# Mutations in a minibinder against ribosomal protein uL23

The target was large ribosomal subunit protein uL23 from Finegoldia magna.

Target sequence: MKSPYDIILKPIISEDSMEKMEDKKYVFKVDKNANKIEIRNAIEKIFDVKVKSVNTMNVKGKVKRMGAHSGKRSDWKKAIVALTEDSKEIEFFEGM

Starting binder: SEEEEEEGGTEEARRRRARLVMTLAYAYLRILAGKDPEAARRLAERLKGMDVESMLRELRRIMN

The two are predicted to dock like this:
Amino acid sequence: MKSPYDIILKPIISEDSMEKMEDKKYVFKVDKNANKIEIRNAIEKIFDVKVKSVNTMNVKGKVKRMGAHSGKRSDWKKAIVALTEDSKEIEFFEGM
Amino acid sequence: SEEEEEEGGTEEARRRRARLVMTLAYAYLRILAGKDPEAARRLAERLKGMDVESMLRELRRIMN
Repeated sequence: MKSPYDIILKPIISEDSMEKMEDKKYVFKVDKNANKIEIRNAIEKIFDVKVKSVNTMNVKGKVKRMGAHSGKRSDWKKAIVALTEDSKEIEFFEGM
Repeated sequence: SEEEEEEGGTEEARRRRARLVMTLAYAYLRILAGKDPEAARRLAERLKGMDVESMLRELRRIMN
């Protein structure tokens, strides 16, 4: 069984992802081999929230120009995680 | 009193943006701490003194 922290790698930051957060939708980079059930369970465990749905898409690695040549980064998986209406948001915990 | 052009960039929108950026920082720190608590502590210390836009710039750098 994979750790939730091996499944959910990092949030994705873009204007689109920030807009989605206002609608209780959160975008993450996830393990390429993770399925929707694993992603759901990991998010619920890490953030203590209730997931309504998970949508995934495979993202082709970008051609990266670094130094004297270019190379293609690894493909990765993007997950858009929607929370239920009765779930709390993923929020900064100041009282803790 | 002097009027400013705030219709497109209201104080509410700025506060909302700040909360979104703080949420992104929190989410990443929570994920990172589960794998590498020392790295999470170092990142938290680096972000601690940043304003919102600097924090967003730093987060974009390390996540993209």

All structures and binding effects here were computed and would need confirming by experiment.

Mutant 1. The starting binder received three mutations: tyrosine 26 to arginine, isoleucine 31 to methionine and glycine 34 to tryptophan. Tyr26 had rested against target residues Ile90, Glu91 and Phe92, Ile31 against Ile8, Leu9, Lys10, Phe28 and Phe47, and Gly34 had grazed Tyr5. Predicted affinity fell sharply. Arg26 formed a salt bridge with target Glu91 but left Ile90 and Phe92, Met31 left Phe28, and Trp34 reached Ser3 and Tyr5. The lost hydrophobic packing probably outweighed the gains.

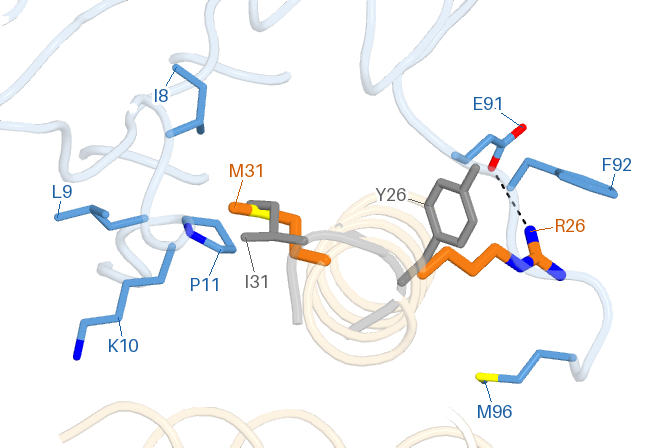
Isoleucine 31 to methionine and tyrosine 26 to arginine near target Ile8, Leu9, Lys10, Glu91 and Phe92, with old side chains gray, new ones orange and target residues blue. In every panel, a dashed line is a polar contact in that particular model; a bond that most other predictions lack is treated as absent in the text.

Mutant 2. Leucine 56 to alanine and leucine 59 to phenylalanine altered two third-helix residues that had only brushed target Ile13. The model suggested lower affinity than before. Ala56 lost contact, Phe59 gained none, and the binder's first helix lost some packing against target Met18 and Glu22. The leucines may have helped position that helix.

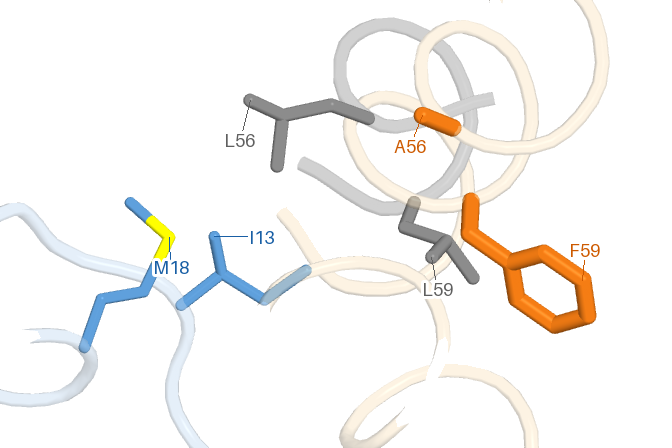
Leucine 56 to alanine and leucine 59 to phenylalanine, with target Ile13 and Met18.

Mutant 3. The mutations were arginine 30 to methionine, glycine 34 to aspartate and leucine 59 to valine. Arg30 had lain against target Ile46 and Phe47, hydrogen-bonding to the Ile46 backbone, while the other two had skimmed Tyr5 and Ile13, respectively. Put simply, the binder was predicted to stick far less tightly. It could not be placed reliably on the target, so the contacts offered no explanation.

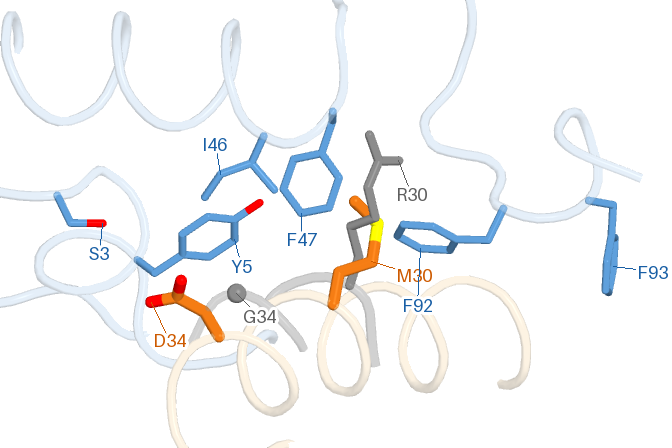
Arginine 30 to methionine and glycine 34 to aspartate, with target Tyr5, Ile46 and Phe47.

Mutant 4. Arginine 17 to lysine and arginine 30 to lysine were combined with arginine 60 to threonine. Arg17 had formed a salt bridge with target Glu15, and Arg30 and Arg60 had hydrogen-bonded to the backbones of Ile46 and Ile13, respectively. This mutant showed essentially unchanged predicted binding. All three polar links disappeared, suggesting that they were dispensable, while Lys30 preserved the packing against target Ile46 and Phe47.

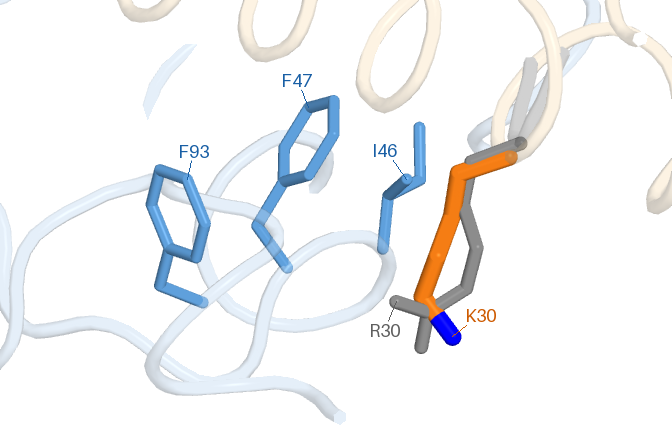
Arginine 30 to lysine, with target Ile46, Phe47 and Phe93.

Mutant 5. Methionine 22 to isoleucine accompanied arginine 30 to lysine. Met22 had touched target Phe92, and Arg30 had touched Ile46 and Phe47. Bearing these mutations, the binder was expected to bind with about the same strength. Lys30 again kept its packing, and Ile22 made no lasting contact, so Met22 had probably contributed little.

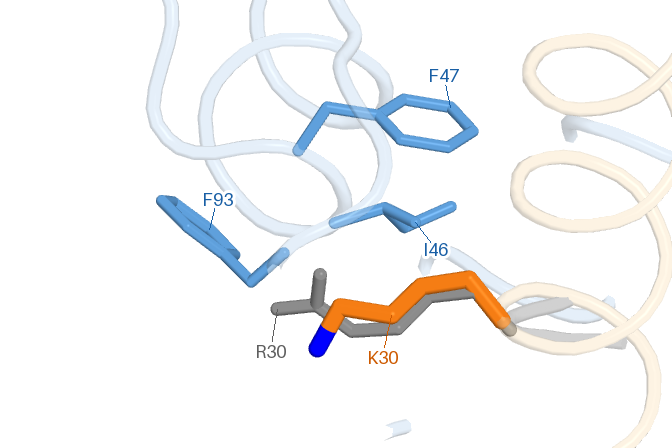
Arginine 30 to lysine beside target Ile46 and Phe47.

Mutant 6. The mutations were arginine 17 to histidine, leucine 24 to aspartate and methionine 63 to tyrosine. Arg17 had paired with target Glu15, Leu24 had nestled among Ile13, Met18 and Met21, and Met63 had covered Lys10, Pro11 and Ile13. Once these were introduced, the design became a much weaker binder in the model, with no dependable binding position. A charge placed among hydrophobic residues made Asp24 a plausible cause, though it was not tested alone.

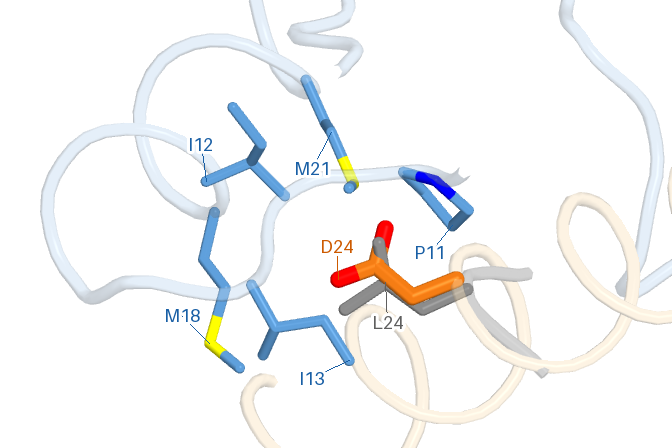
Leucine 24 to aspartate, with target Ile13, Met18 and Met21.

Mutant 7. Tyrosine 26 to methionine was paired with asparagine 64 to valine. Tyr26 had spanned target Ile90, Glu91 and Phe92, and the terminal Asn64 had grazed Lys10. Predicted affinity went down. Met26 retained only target Phe92, and Val64 lost contact. As in mutant 1, a flexible chain appeared to be a poor substitute for the broad aromatic ring.

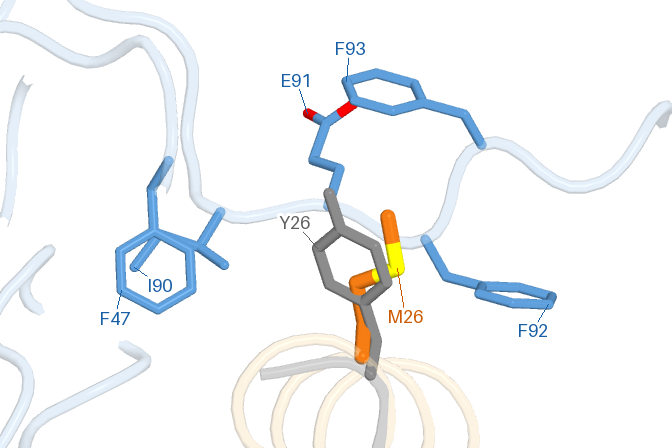
Tyrosine 26 to methionine, with target Ile90, Glu91 and Phe92.

Mutant 8. The mutations were alanine 27 to leucine and methionine 63 to isoleucine. Ala27 had touched only target Phe47, while Met63 had covered Lys10, Pro11 and Ile13 and hydrogen-bonded through its backbone to Lys10. The model suggested higher affinity than before, and this mutant became the running best. Ile63 kept the same contacts, whereas Leu27 reached target Pro11, Phe28 and Ile90 as well as Phe47. Leucine probably filled a hydrophobic hollow, although the two mutations were not separated.

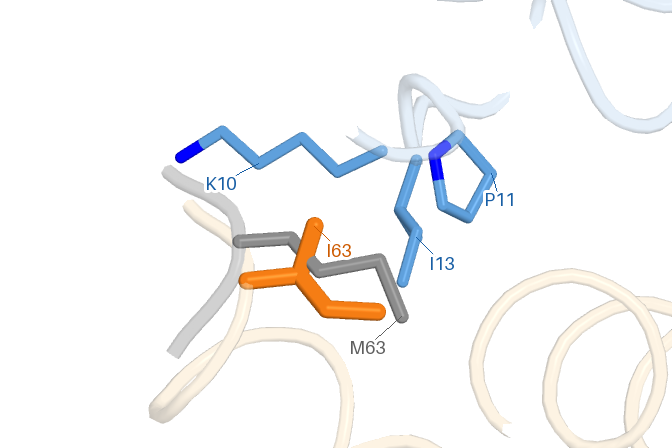
Methionine 63 to isoleucine, with target Lys10, Pro11 and Ile13.

Mutant 9. The new running best received leucine 20 to asparagine, threonine 23 to phenylalanine and arginine 60 to isoleucine. Leu20 had contacted target Met18, Met21 and Glu22, Thr23 had touched Met21 and Glu91, and Arg60 had rested on Ile13. In short, the binder was predicted to stick less tightly. Asn20 hydrogen-bonded to target Glu22 but left Met18, Phe23 traded Glu91 for the target's Tyr26, and Ile60 stayed on Ile13. A polar amide may have suited the two methionines less well than leucine.

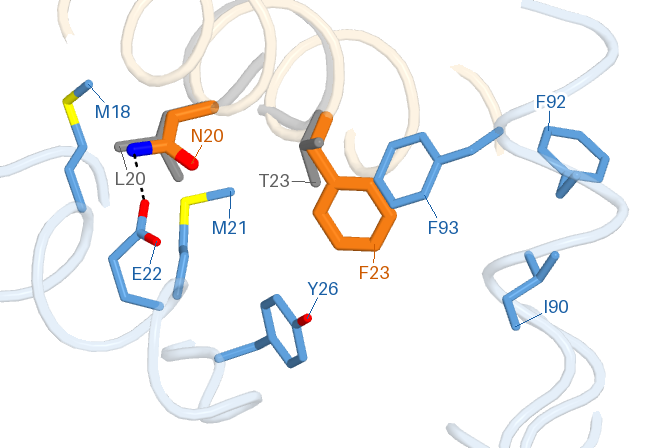
Leucine 20 to asparagine and threonine 23 to phenylalanine, with target Met18, Met21, Glu22 and Tyr26.

Mutant 10. The mutations were methionine 22 to glutamine, arginine 30 to phenylalanine and isoleucine 31 to methionine. Met22 had touched target Phe92, Arg30 the Ile46 backbone and Phe47, and Ile31 the patch from Ile8 to Lys10 plus Phe28 and Phe47. This mutant showed much poorer predicted binding. Gln22 only grazed target Phe93, Phe30 met Phe47 and Phe93 without a hydrogen bond, and Met31 added Pro11, which binder Leu27 lost. Losing the charge at 30 or the branched shape at 31 may have disturbed the fit.

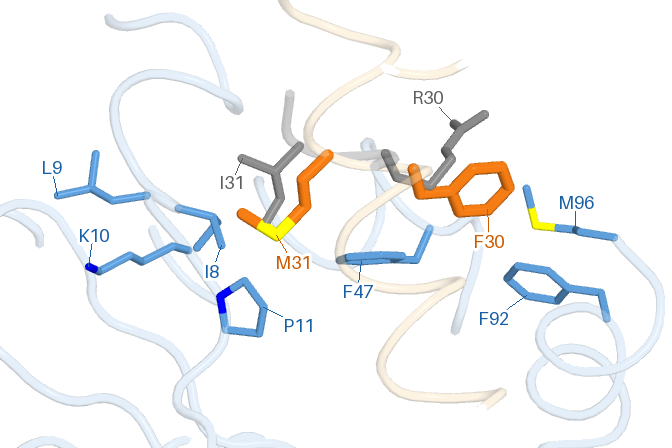
Isoleucine 31 to methionine and arginine 30 to phenylalanine, with target Ile8, Leu9, Lys10, Pro11 and Phe47.

Mutant 11. Threonine 10 to serine altered a loop residue without target contacts, and lysine 35 to arginine altered one lying on target Tyr5. With these mutations, the binder was expected to bind about as strongly, and neither was kept. Arg35 hydrogen-bonded to the backbones of target Tyr5, Ile8 and Leu9, but these bonds may merely have replaced bonds to water.

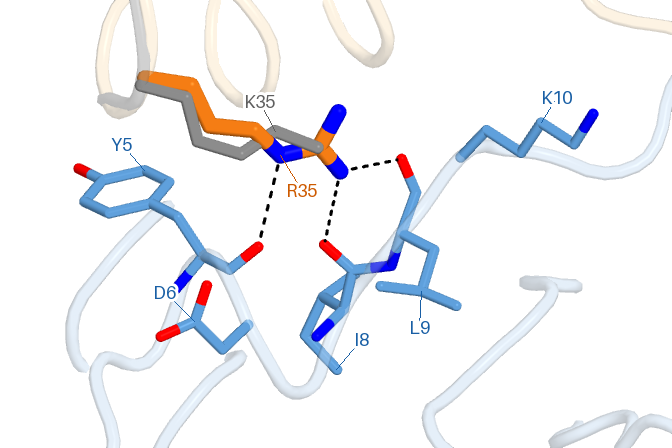
Lysine 35 to arginine, with target Tyr5, Ile8 and Leu9.

Mutant 12. Isoleucine 63 to leucine accompanied asparagine 64 to tyrosine. Ile63 had covered target Lys10, Pro11 and Ile13, and in the running best Asn64 had hydrogen-bonded to the Ile13 backbone. Once mutated, the design became a weaker binder in the model. Leu63 kept its contacts, but Tyr64 made none, and binder Tyr28 left target Lys10. As in mutant 7, losing the small polar terminal residue may have contributed.

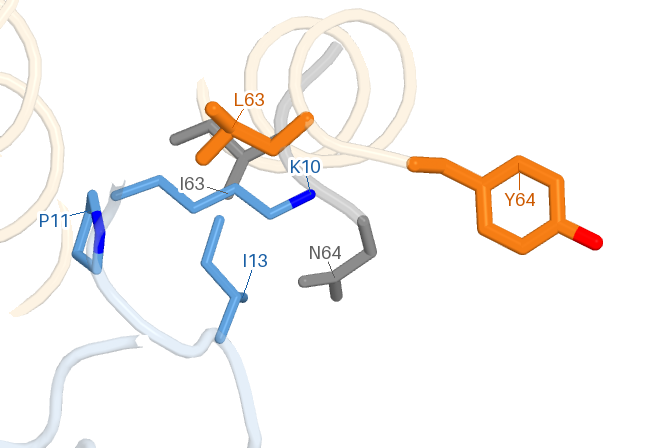
Isoleucine 63 to leucine and asparagine 64 to tyrosine, with target Lys10, Pro11 and Ile13.

Mutant 13. The mutations were glutamate 4 to tryptophan, glutamate 11 to proline and methionine 22 to arginine. Only Met22 had contacted the target, at Phe92. Predicted affinity went up, and this mutant became the running best. Trp4 and Pro11 of the binder made no steady contact, Arg22 just brushed target Phe92, and binder Tyr26 regained a contact with Glu91 lost in mutant 8. These small shifts did not clearly explain the gain.

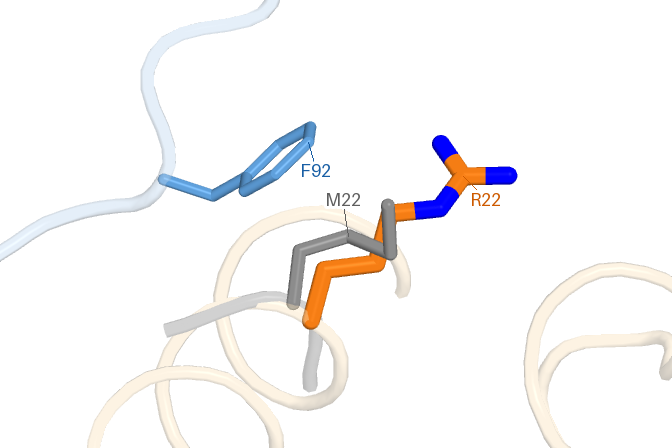
Methionine 22 to arginine, with target Phe92.

Mutant 14. Glycine 9 to alanine, lysine 48 to arginine and isoleucine 62 to valine altered residues without steady target contacts. The model left affinity about where it was. The replacements also stayed clear of the target, which probably explained the tolerance, and a salt bridge gained between binder Arg17 and target Glu15 brought no evident benefit.

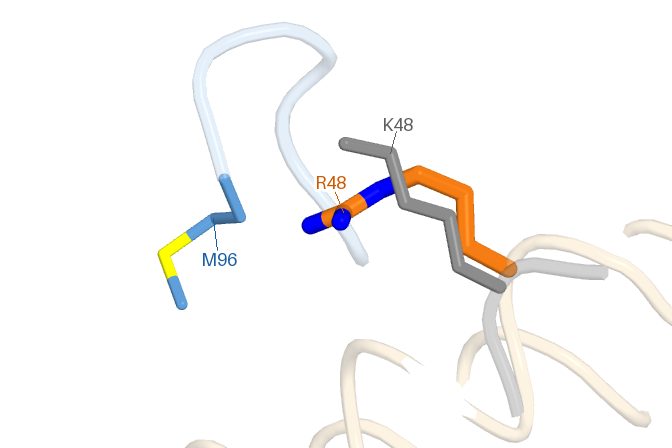
Lysine 48 to arginine, with target Met96.

Mutant 15. The mutations were leucine 24 to valine, arginine 30 to leucine and leucine 59 to tyrosine. Leu24 had contacted target Ile13, Met18 and Met21, Arg30 had engaged Ile46 and Phe47, and Leu59 had skimmed Ile13. Put simply, the binder was predicted to stick far less tightly. Val24 traded target Met18 for Pro11, and Leu30 left Ile46. Tyr59 hydrogen-bonded to the target's Pro11 backbone and settled on Ile13, which binder Arg60 and Ile63 lost. Shorter side chains and a crowding ring may each have contributed.

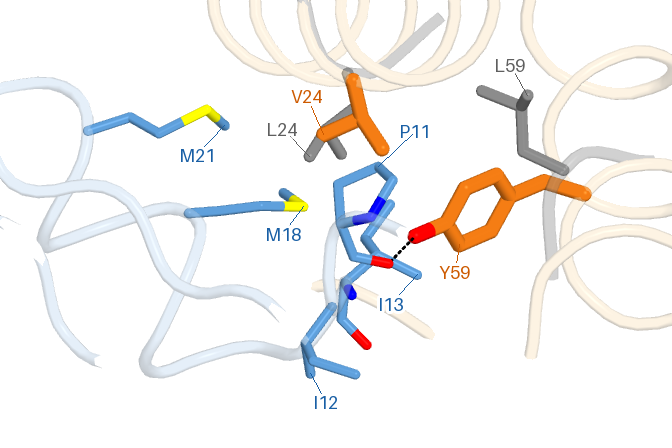
Leucine 24 to valine and leucine 59 to tyrosine, with target Pro11, Ile13, Met18 and Met21.

Mutant 16. Glutamate 12 to alanine, lysine 35 to arginine and lysine 48 to arginine were combined. Only Lys35 had touched the target, at Tyr5. This mutant showed essentially unchanged predicted binding and was not kept. Arg35 added a hydrogen bond to the target's Tyr5 backbone, and Arg48 grazed Met96, contacts probably too peripheral to matter.

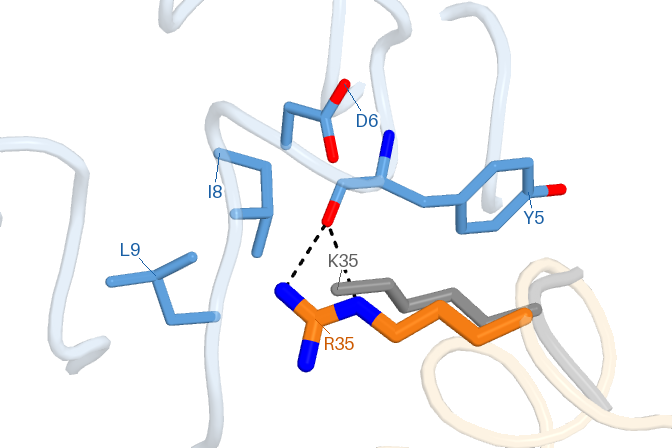
Lysine 35 to arginine, with target Tyr5, Asp6, Ile8 and Leu9.

The best design overall was mutant 13, which carried its own three mutations and the two from mutant 8. It was predicted to bind better than the starting binder, with a confidently modelled interface.

Final binder: SEEWEEEGGTPEARRRRARLVRTLAYLYLRILAGKDPEAARRLAERLKGMDVESMLRELRRIIN

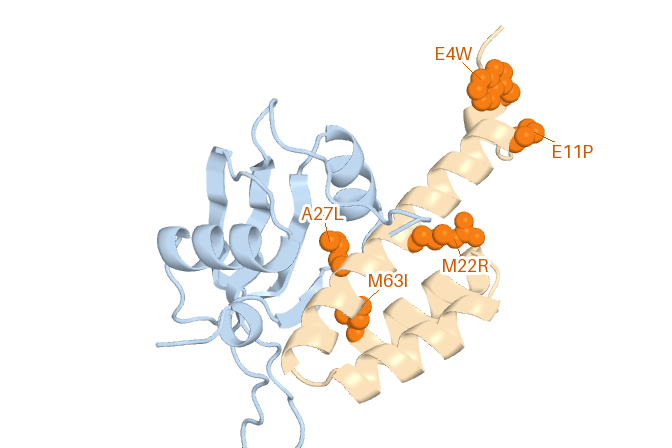
The final complex, with the target pale blue, the binder pale orange and side chains differing from the start as orange spheres.

The predictions favored a largely hydrophobic face on the binder's first helix. Leu20 and Leu24 covered target Met18 and Met21, Leu27 and the branched Ile31 met Phe28 and Phe47, and the aromatic Tyr26 lay along Ile90 to Phe92. Binder Tyr28 and Ile63 covered target Lys10 and Pro11. Position 30, beside target Ile46 and Phe47, appeared to need a long, positively charged side chain, either arginine or lysine.

Predicted binding fell in every mutant with a hydrophobic residue at binder position 30, a polar or smaller one at 20 or 24, methionine at 31, or a replacement for Tyr26, Leu59 or Asn64, although these mutations always came with others. Extra hydrogen bonds and salt bridges at the rim brought no clear gain, so the predictions favored preserving and filling the hydrophobic center.